The target is a phosphoesterase from a Deltaproteobacteria bacterium. Its site spans several strands, their connecting loops and nearby helical residues, mixing nonpolar side chains with charged groups and accessible backbone. The binder is a nanobody, and residues are numbered sequentially along each chain.

Target sequence: MTSLRVGVLADTHGLLGDDTLAALAGSDAILHAGDIGDEALLDELRRIAPVVAVVGNGDPELTDRYPWEQRVELGGARILLCHWYDNFGKIHPSVARELADWQPHALVYGHTHEVVNERSEGCLRFNPGYAGPAAPGRRRSVGRLTVQGPAIEGEILWLDPEPASRPGGLNANGP

Starting nanobody: QVQLQESGGGLVQPGGSLRLSCAASGTTSSIDVGGWYRQAPGKERELVASIFSDGRTNYAESVEGRFTISRDNVKNTLYLQMNSLKPEDTAMYYCRDLNSNSWGQGTQVTVSS

In silico complex, binder last:
Amino acid sequence: MTSLRVGVLADTHGLLGDDTLAALAGSDAILHAGDIGDEALLDELRRIAPVVAVVGNGDPELTDRYPWEQRVELGGARILLCHWYDNFGKIHPSVARELADWQPHALVYGHTHEVVNERSEGCLRFNPGYAGPAAPGRRRSVGRLTVQGPAIEGEILWLDPEPASRPGGLNANGP
Amino acid sequence: QVQLQESGGGLVQPGGSLRLSCAASGTTSSIDVGGWYRQAPGKERELVASIFSDGRTNYAESVEGRFTISRDNVKNTLYLQMNSLKPEDTAMYYCRDLNSNSWGQGTQVTVSS
């Protein structure tokens, strides 16, 4: 049985770089977890694969066309897609309710600009990190989910090299 | 288990039209997120068109304006209307249900004089 490869990104804030596109190449589907910035970048992503997107707090002009939360079924797995799950320690009540009611195999979110790839209470918690404009102190990333439902595994794909304290042995997710 | 069956392929002259169908059966699931893919000899399989649960569609640049993907939820069937066909459209065409990650067996489309 062939696994489904799902590209994941968030917090693009209007920028979609060639390195981001290259990292997402070969995806069977793409999930955008909000703060899109410029709807046109979704058209670029759609050239790679089918795209499911939600809005973030930075997307007020897109709320009539995209949802805040989306139940997604891919490769036999239930995936809850949202932007705002963890607002720096405060859990969004609507998302908490969906977790309880729908029991997804994975929760994919953004907002914090921090990567998360961990399992909690039988559900993969996955934040692909920040894929927006380069800035000092920000390391850009995207994600990949490998789905053989109900099994789902996450991987962080770094777009920027690790900071200089480790000149050899860069992380296993980078080229 | 979702089972997919393509039909509607065949031989057609350049400039002609074909309509591909992909009927889903097996489970109570419908095709909510699906697509058409093609593979020409010696090439990798490529996405041609996709349709989402909300009805949004997307197309490969090479077919935009000529092909139309659609869905009939009553018949649980995915369609690909192919107009203004060109020799470079010659390929085996496959439908895919991304919800179940199921593929059809394929239907051949051949565009030649």

All structures and binding effects described here are computed predictions, with no experimental measurement behind them.

At the outset, the binder's Leu47, Ser50, Phe52 and Leu98 cover the target's nonpolar stretch from Ala49 to Val52. CDR2 also reaches target Arg46, Arg65 and Tyr66, while CDR3 meets target Asp28 and the backbone from Glu73 to Gly76. Each design is compared with the reference, the best design so far, which is initially this nanobody.

Changing Asn99 to Arg in CDR3 gives a tie with the reference in predicted binding. Asparagine hydrogen-bonds to the backbone of target Glu73, whereas arginine rests against that residue without forming a salt bridge. Both keep the backbone-to-backbone hydrogen bonds with target Gly75 and Gly76, which may explain the tolerance. Asn99 stays.

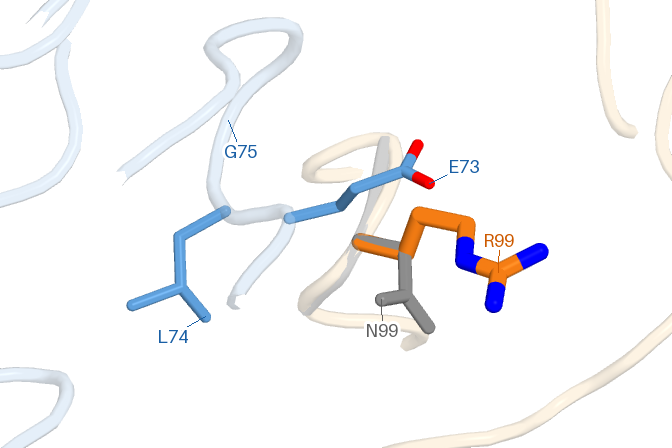
Binder Asn99 to Arg, with the old side chain gray, the new one orange, and target Glu73, Leu74 and Gly75 blue. Dashes in these pictures mark polar contacts in a single prediction; the text goes by what most predictions agree on, which may be fewer bonds.

For Arg96 to Tyr with Leu98 to Phe, both in CDR3, the prediction is far worse binding. In the reference, Arg96 forms a salt bridge with target Asp28, while Leu98 lies against target Pro50 and bonds through its backbone to Gly75. The variant cannot be placed reliably on the target. Lost charge pairing or added bulk could be responsible, and neither edit is kept.

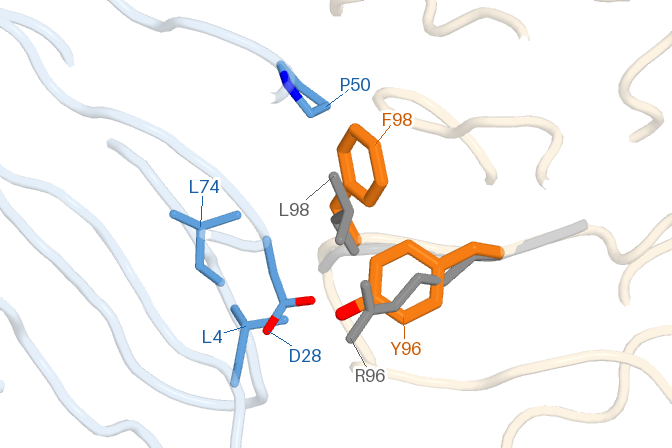
Binder Arg96 to Tyr and Leu98 to Phe, laid onto the reference pose near target Leu4, Asp28, Pro50 and Leu74.

Pairing Arg56 to Lys in CDR2 with Arg96 to Glu in CDR3 brings a large decrease in computed binding. The reference's Arg56 hydrogen-bonds to the backbone of target Arg65 and leans on Tyr66, but again no dependable pose shows the new contacts. Glutamate would plausibly repel target Asp28, although the edits cannot be judged separately. Both are dropped.

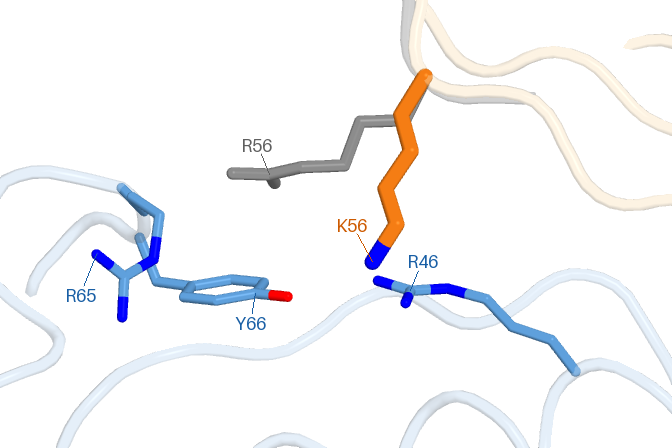
Binder Arg56 to Lys, laid onto the reference pose near target Arg46, Arg65 and Tyr66.

The outcome of Asp32 to Asn in CDR1 is an improvement in modelled engagement. Aspartate has no consistent partner, and asparagine only grazes target Glu73. Elsewhere, binder Asn99 gains a hydrogen bond to that glutamate, and binder Leu98 meets target Leu74. Removing a negative charge near Glu73 probably eases the approach. This design becomes the reference.

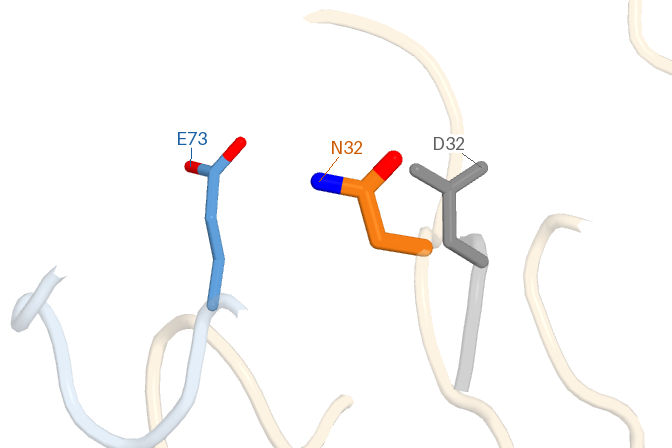
Binder Asp32 to Asn beside target Glu73.

With Ser53 to Pro in CDR2, the predicted grip is tighter than before. Serine makes no lasting contact, whereas proline sits against target Gln70, and binder Leu98 now also reaches target Asp28. The ring may both supply packing surface and steady the loop. Pro53 is carried forward.

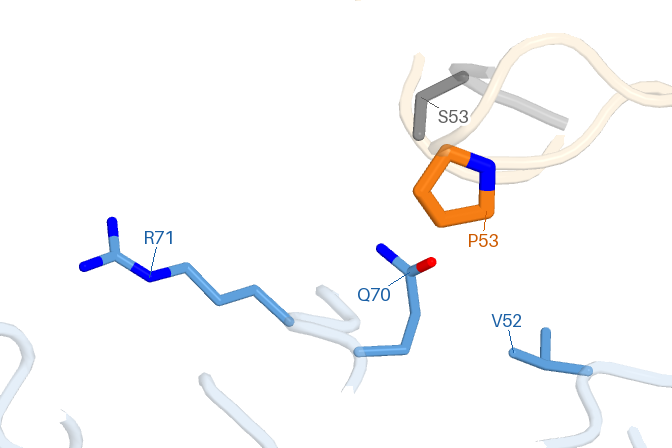
Binder Ser53 to Pro beside target Val52, Gln70 and Arg71.

Setting Pro53 to Gln plus Arg56 to Lys against the reference leaves the predicted advantage with the reference. Gln53 trades packing on target Gln70 for a hydrogen bond to the backbone of Arg71. Lys56 still touches target Tyr66 but lacks the bond to the Arg65 backbone. The new bonds, including one from binder Asn58 to the target's Arg46 backbone, apparently fail to repay the losses. Neither edit is retained.

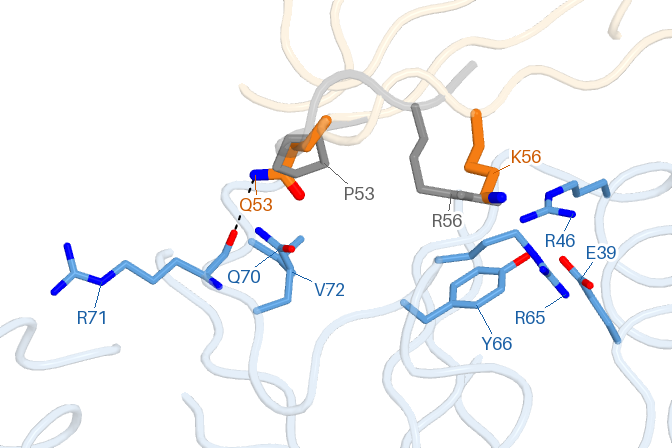
Binder Pro53 to Gln and Arg56 to Lys, with target Arg65, Tyr66, Gln70 and Arg71.

For Arg56 to Thr alone, the computed verdict is far worse. Arginine's contacts with target Arg65 and Tyr66 disappear, and threonine finds no stable replacement. Its short, branched side chain probably cannot span the gap, so Arg56 remains.

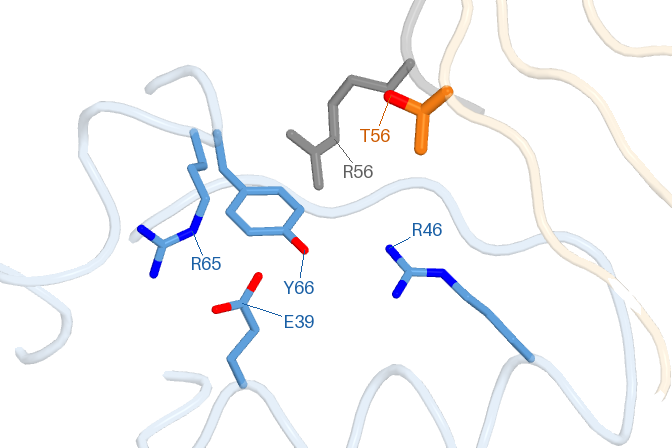
Binder Arg56 to Thr, with target Glu39, Arg46, Arg65 and Tyr66.

The expected change in binding for Asn32 to Trp is a large decrease. In the current reference, Asn32 lies against target Glu73 and hydrogen-bonds to its backbone. Tryptophan holds no steady contact, and both CDR2 and CDR3 lose interactions, suggesting that the large ring disturbs how the binder seats. Asn32 is kept.

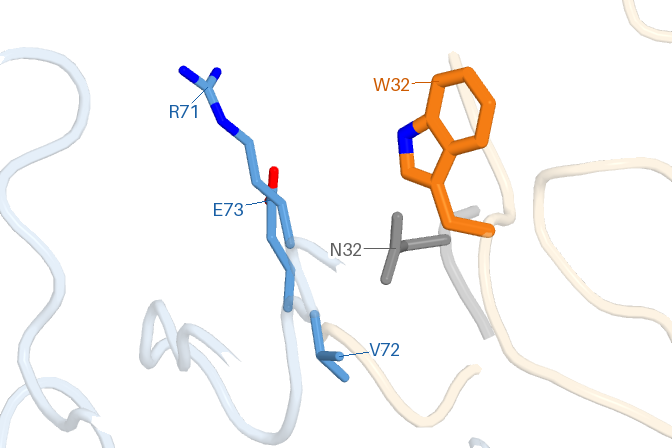
Binder Asn32 to Trp beside target Arg71, Val72 and Glu73.

Arg56 to Gln leaves predicted engagement essentially unchanged. Glutamine reproduces both the hydrogen bond to the target's Arg65 backbone and the packing against Tyr66. Read beside threonine, this suggests that reach and a suitably placed donor matter more than positive charge. The reference stands.

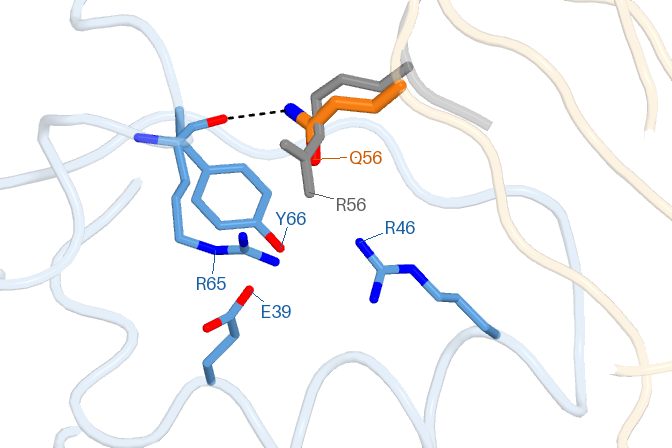
Binder Arg56 to Gln, with target Glu39, Arg46, Arg65 and Tyr66.

With Ser50 to Ala and Asp54 to Glu, both in CDR2, the modelled grip is about as tight as before. Alanine touches target Pro50 as serine does. Asp54 only brushes target Pro67 and Gln70, while the longer glutamate hydrogen-bonds to Gln70. Further hydrogen bonds appear elsewhere, but binder Leu98 leaves target Asp28. The added bonds bring no evident net benefit, and neither edit is adopted.

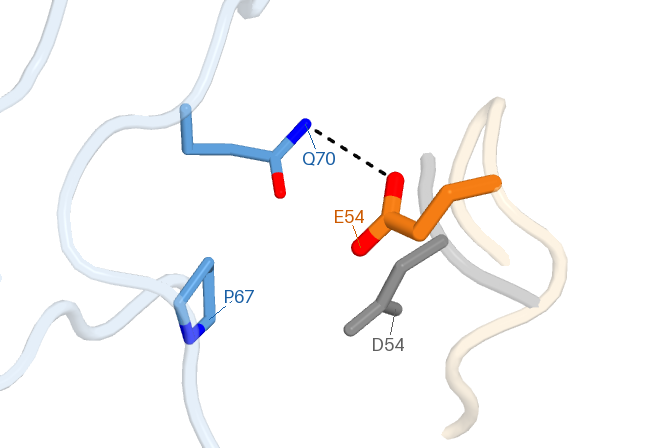
Binder Asp54 to Glu beside target Pro67 and Gln70.

Between Asn99 to Leu and the reference, predicted binding strongly favors the reference. Leucine preserves the packing on target Glu73 and the main-chain pairing with Gly75 and Gly76, but loses asparagine's side-chain hydrogen bonds to Glu73 and the Gly76 backbone. Given the earlier tolerance of arginine, the likely problem is a nonpolar group among polar partners. Asn99 stays.

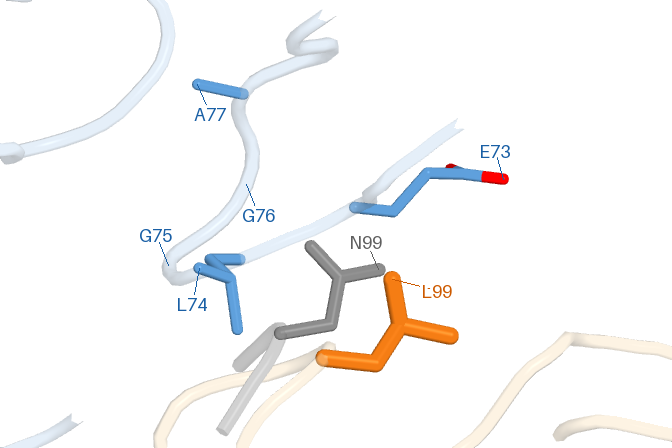
Binder Asn99 to Leu along the target segment from Glu73 to Ala77.

For Ser50 to Asn, the call is much worse predicted binding. Either residue touches target Pro50, but with asparagine, binder Leu47 loses target Ala49 and Pro50, and binder Val33 loses target Leu74. A larger polar group may prop this nonpolar patch apart where serine or alanine fits. The edit is discarded.

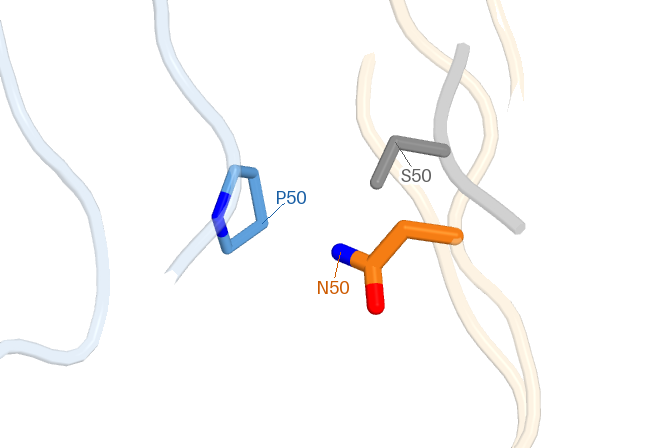
Binder Ser50 to Asn beside target Pro50.

Combining Phe52 to Val with Asn58 to Ser in CDR2 gives a large increase in computed binding. Phenylalanine spans target Pro50, Val51 and Val52, whereas valine touches only the last, and serine keeps asparagine's contact with target Arg46. Meanwhile, binder Val33 gains target Pro50, and binder Pro53 gains target Val52 and Val72. Smaller side chains may let their neighbors settle closer, though neither edit can be credited alone. Both enter the reference.

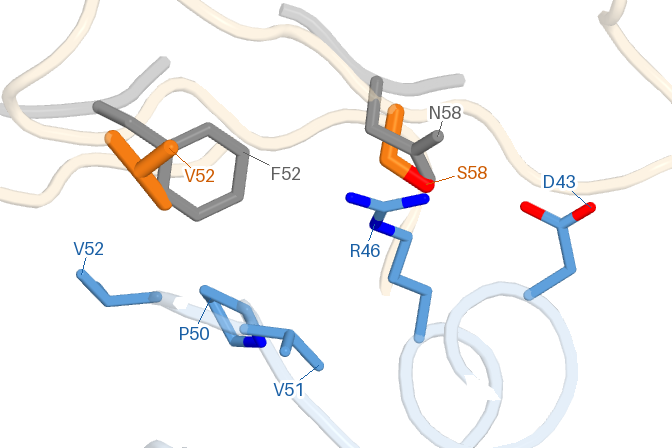
Binder Phe52 to Val and Asn58 to Ser, with target Arg46, Pro50, Val51 and Val52.

The outcome of Ser58 to Leu is a large loss of predicted engagement. Both side chains lie against target Arg46, so the contacts do not explain the result. Nonpolar bulk may be poorly accommodated beside that charged residue. Ser58 is retained.

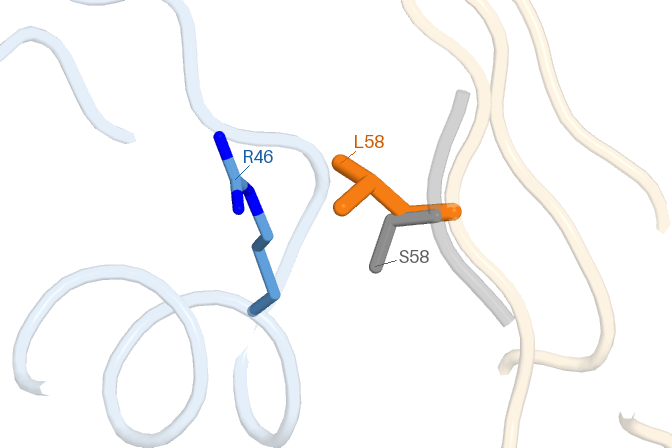
Binder Ser58 to Leu beside target Arg46.

With Asn101 to Ile in CDR3, the expected grip is neither appreciably tighter nor looser. The side chain exchanges target Leu4 for Thr2, Ser3 and Gln148. Losses elsewhere, including a salt bridge between binder Glu61 and target Arg47, may offset this new packing. The reference is unchanged.

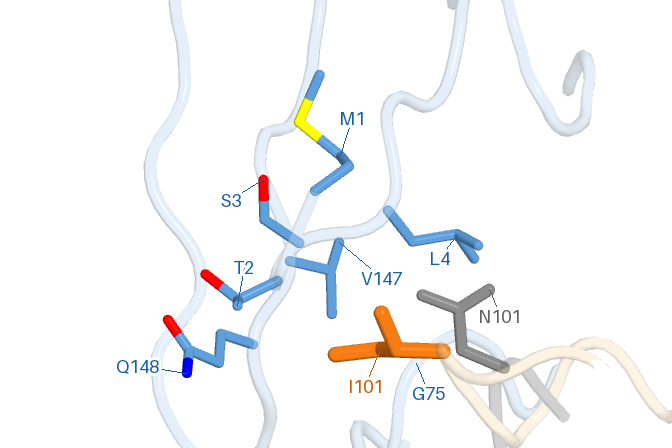
Binder Asn101 to Ile, with target Thr2, Ser3, Leu4 and Gln148.

The best design overall carries Asp32 to Asn, Phe52 to Val, Ser53 to Pro and Asn58 to Ser. It is predicted to bind far better than the starting nanobody, and its interface is modelled with confidence.

Final nanobody: QVQLQESGGGLVQPGGSLRLSCAASGTTSSINVGGWYRQAPGKERELVASIVPDGRTSYAESVEGRFTISRDNVKNTLYLQMNSLKPEDTAMYYCRDLNSNSWGQGTQVTVSS

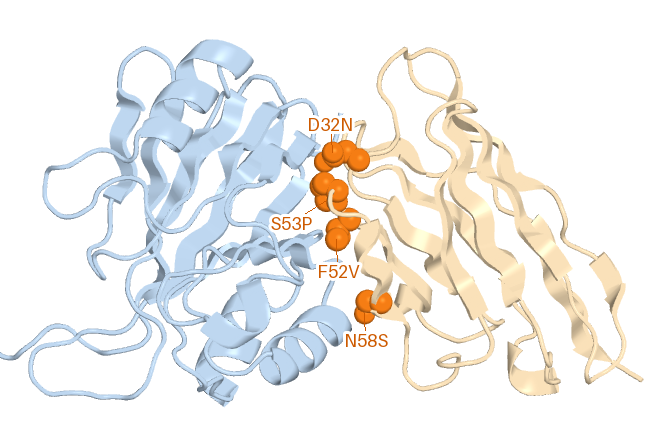
The final complex, with the target pale blue, the binder pale orange and the side chains that differ from the start as orange spheres.

The predictions favor a compact binder surface over the target's nonpolar Ala49, Pro50, Val52, Val72 and Leu74. The binder supplies it through Val33, Leu47, Pro53 and Leu98, a small residue at position 50, and Val52 introduced together with nearby Ser58.

Around this patch, they favor well-placed polar groups on the binder: a neutral amide at 32 beside target Glu73, a long hydrogen-bond donor such as arginine or glutamine at 56 for the target's Arg65 backbone, and a polar residue at 99, whose backbone pairs with target Gly75 and Gly76. Binder Arg96 appears worth keeping opposite target Asp28, although it is never edited alone, while position 101 accepts asparagine or isoleucine. The predictions disfavor an acid or a bulky ring at binder position 32, a short side chain at 56, asparagine at 50, and leucine at 58 or 99.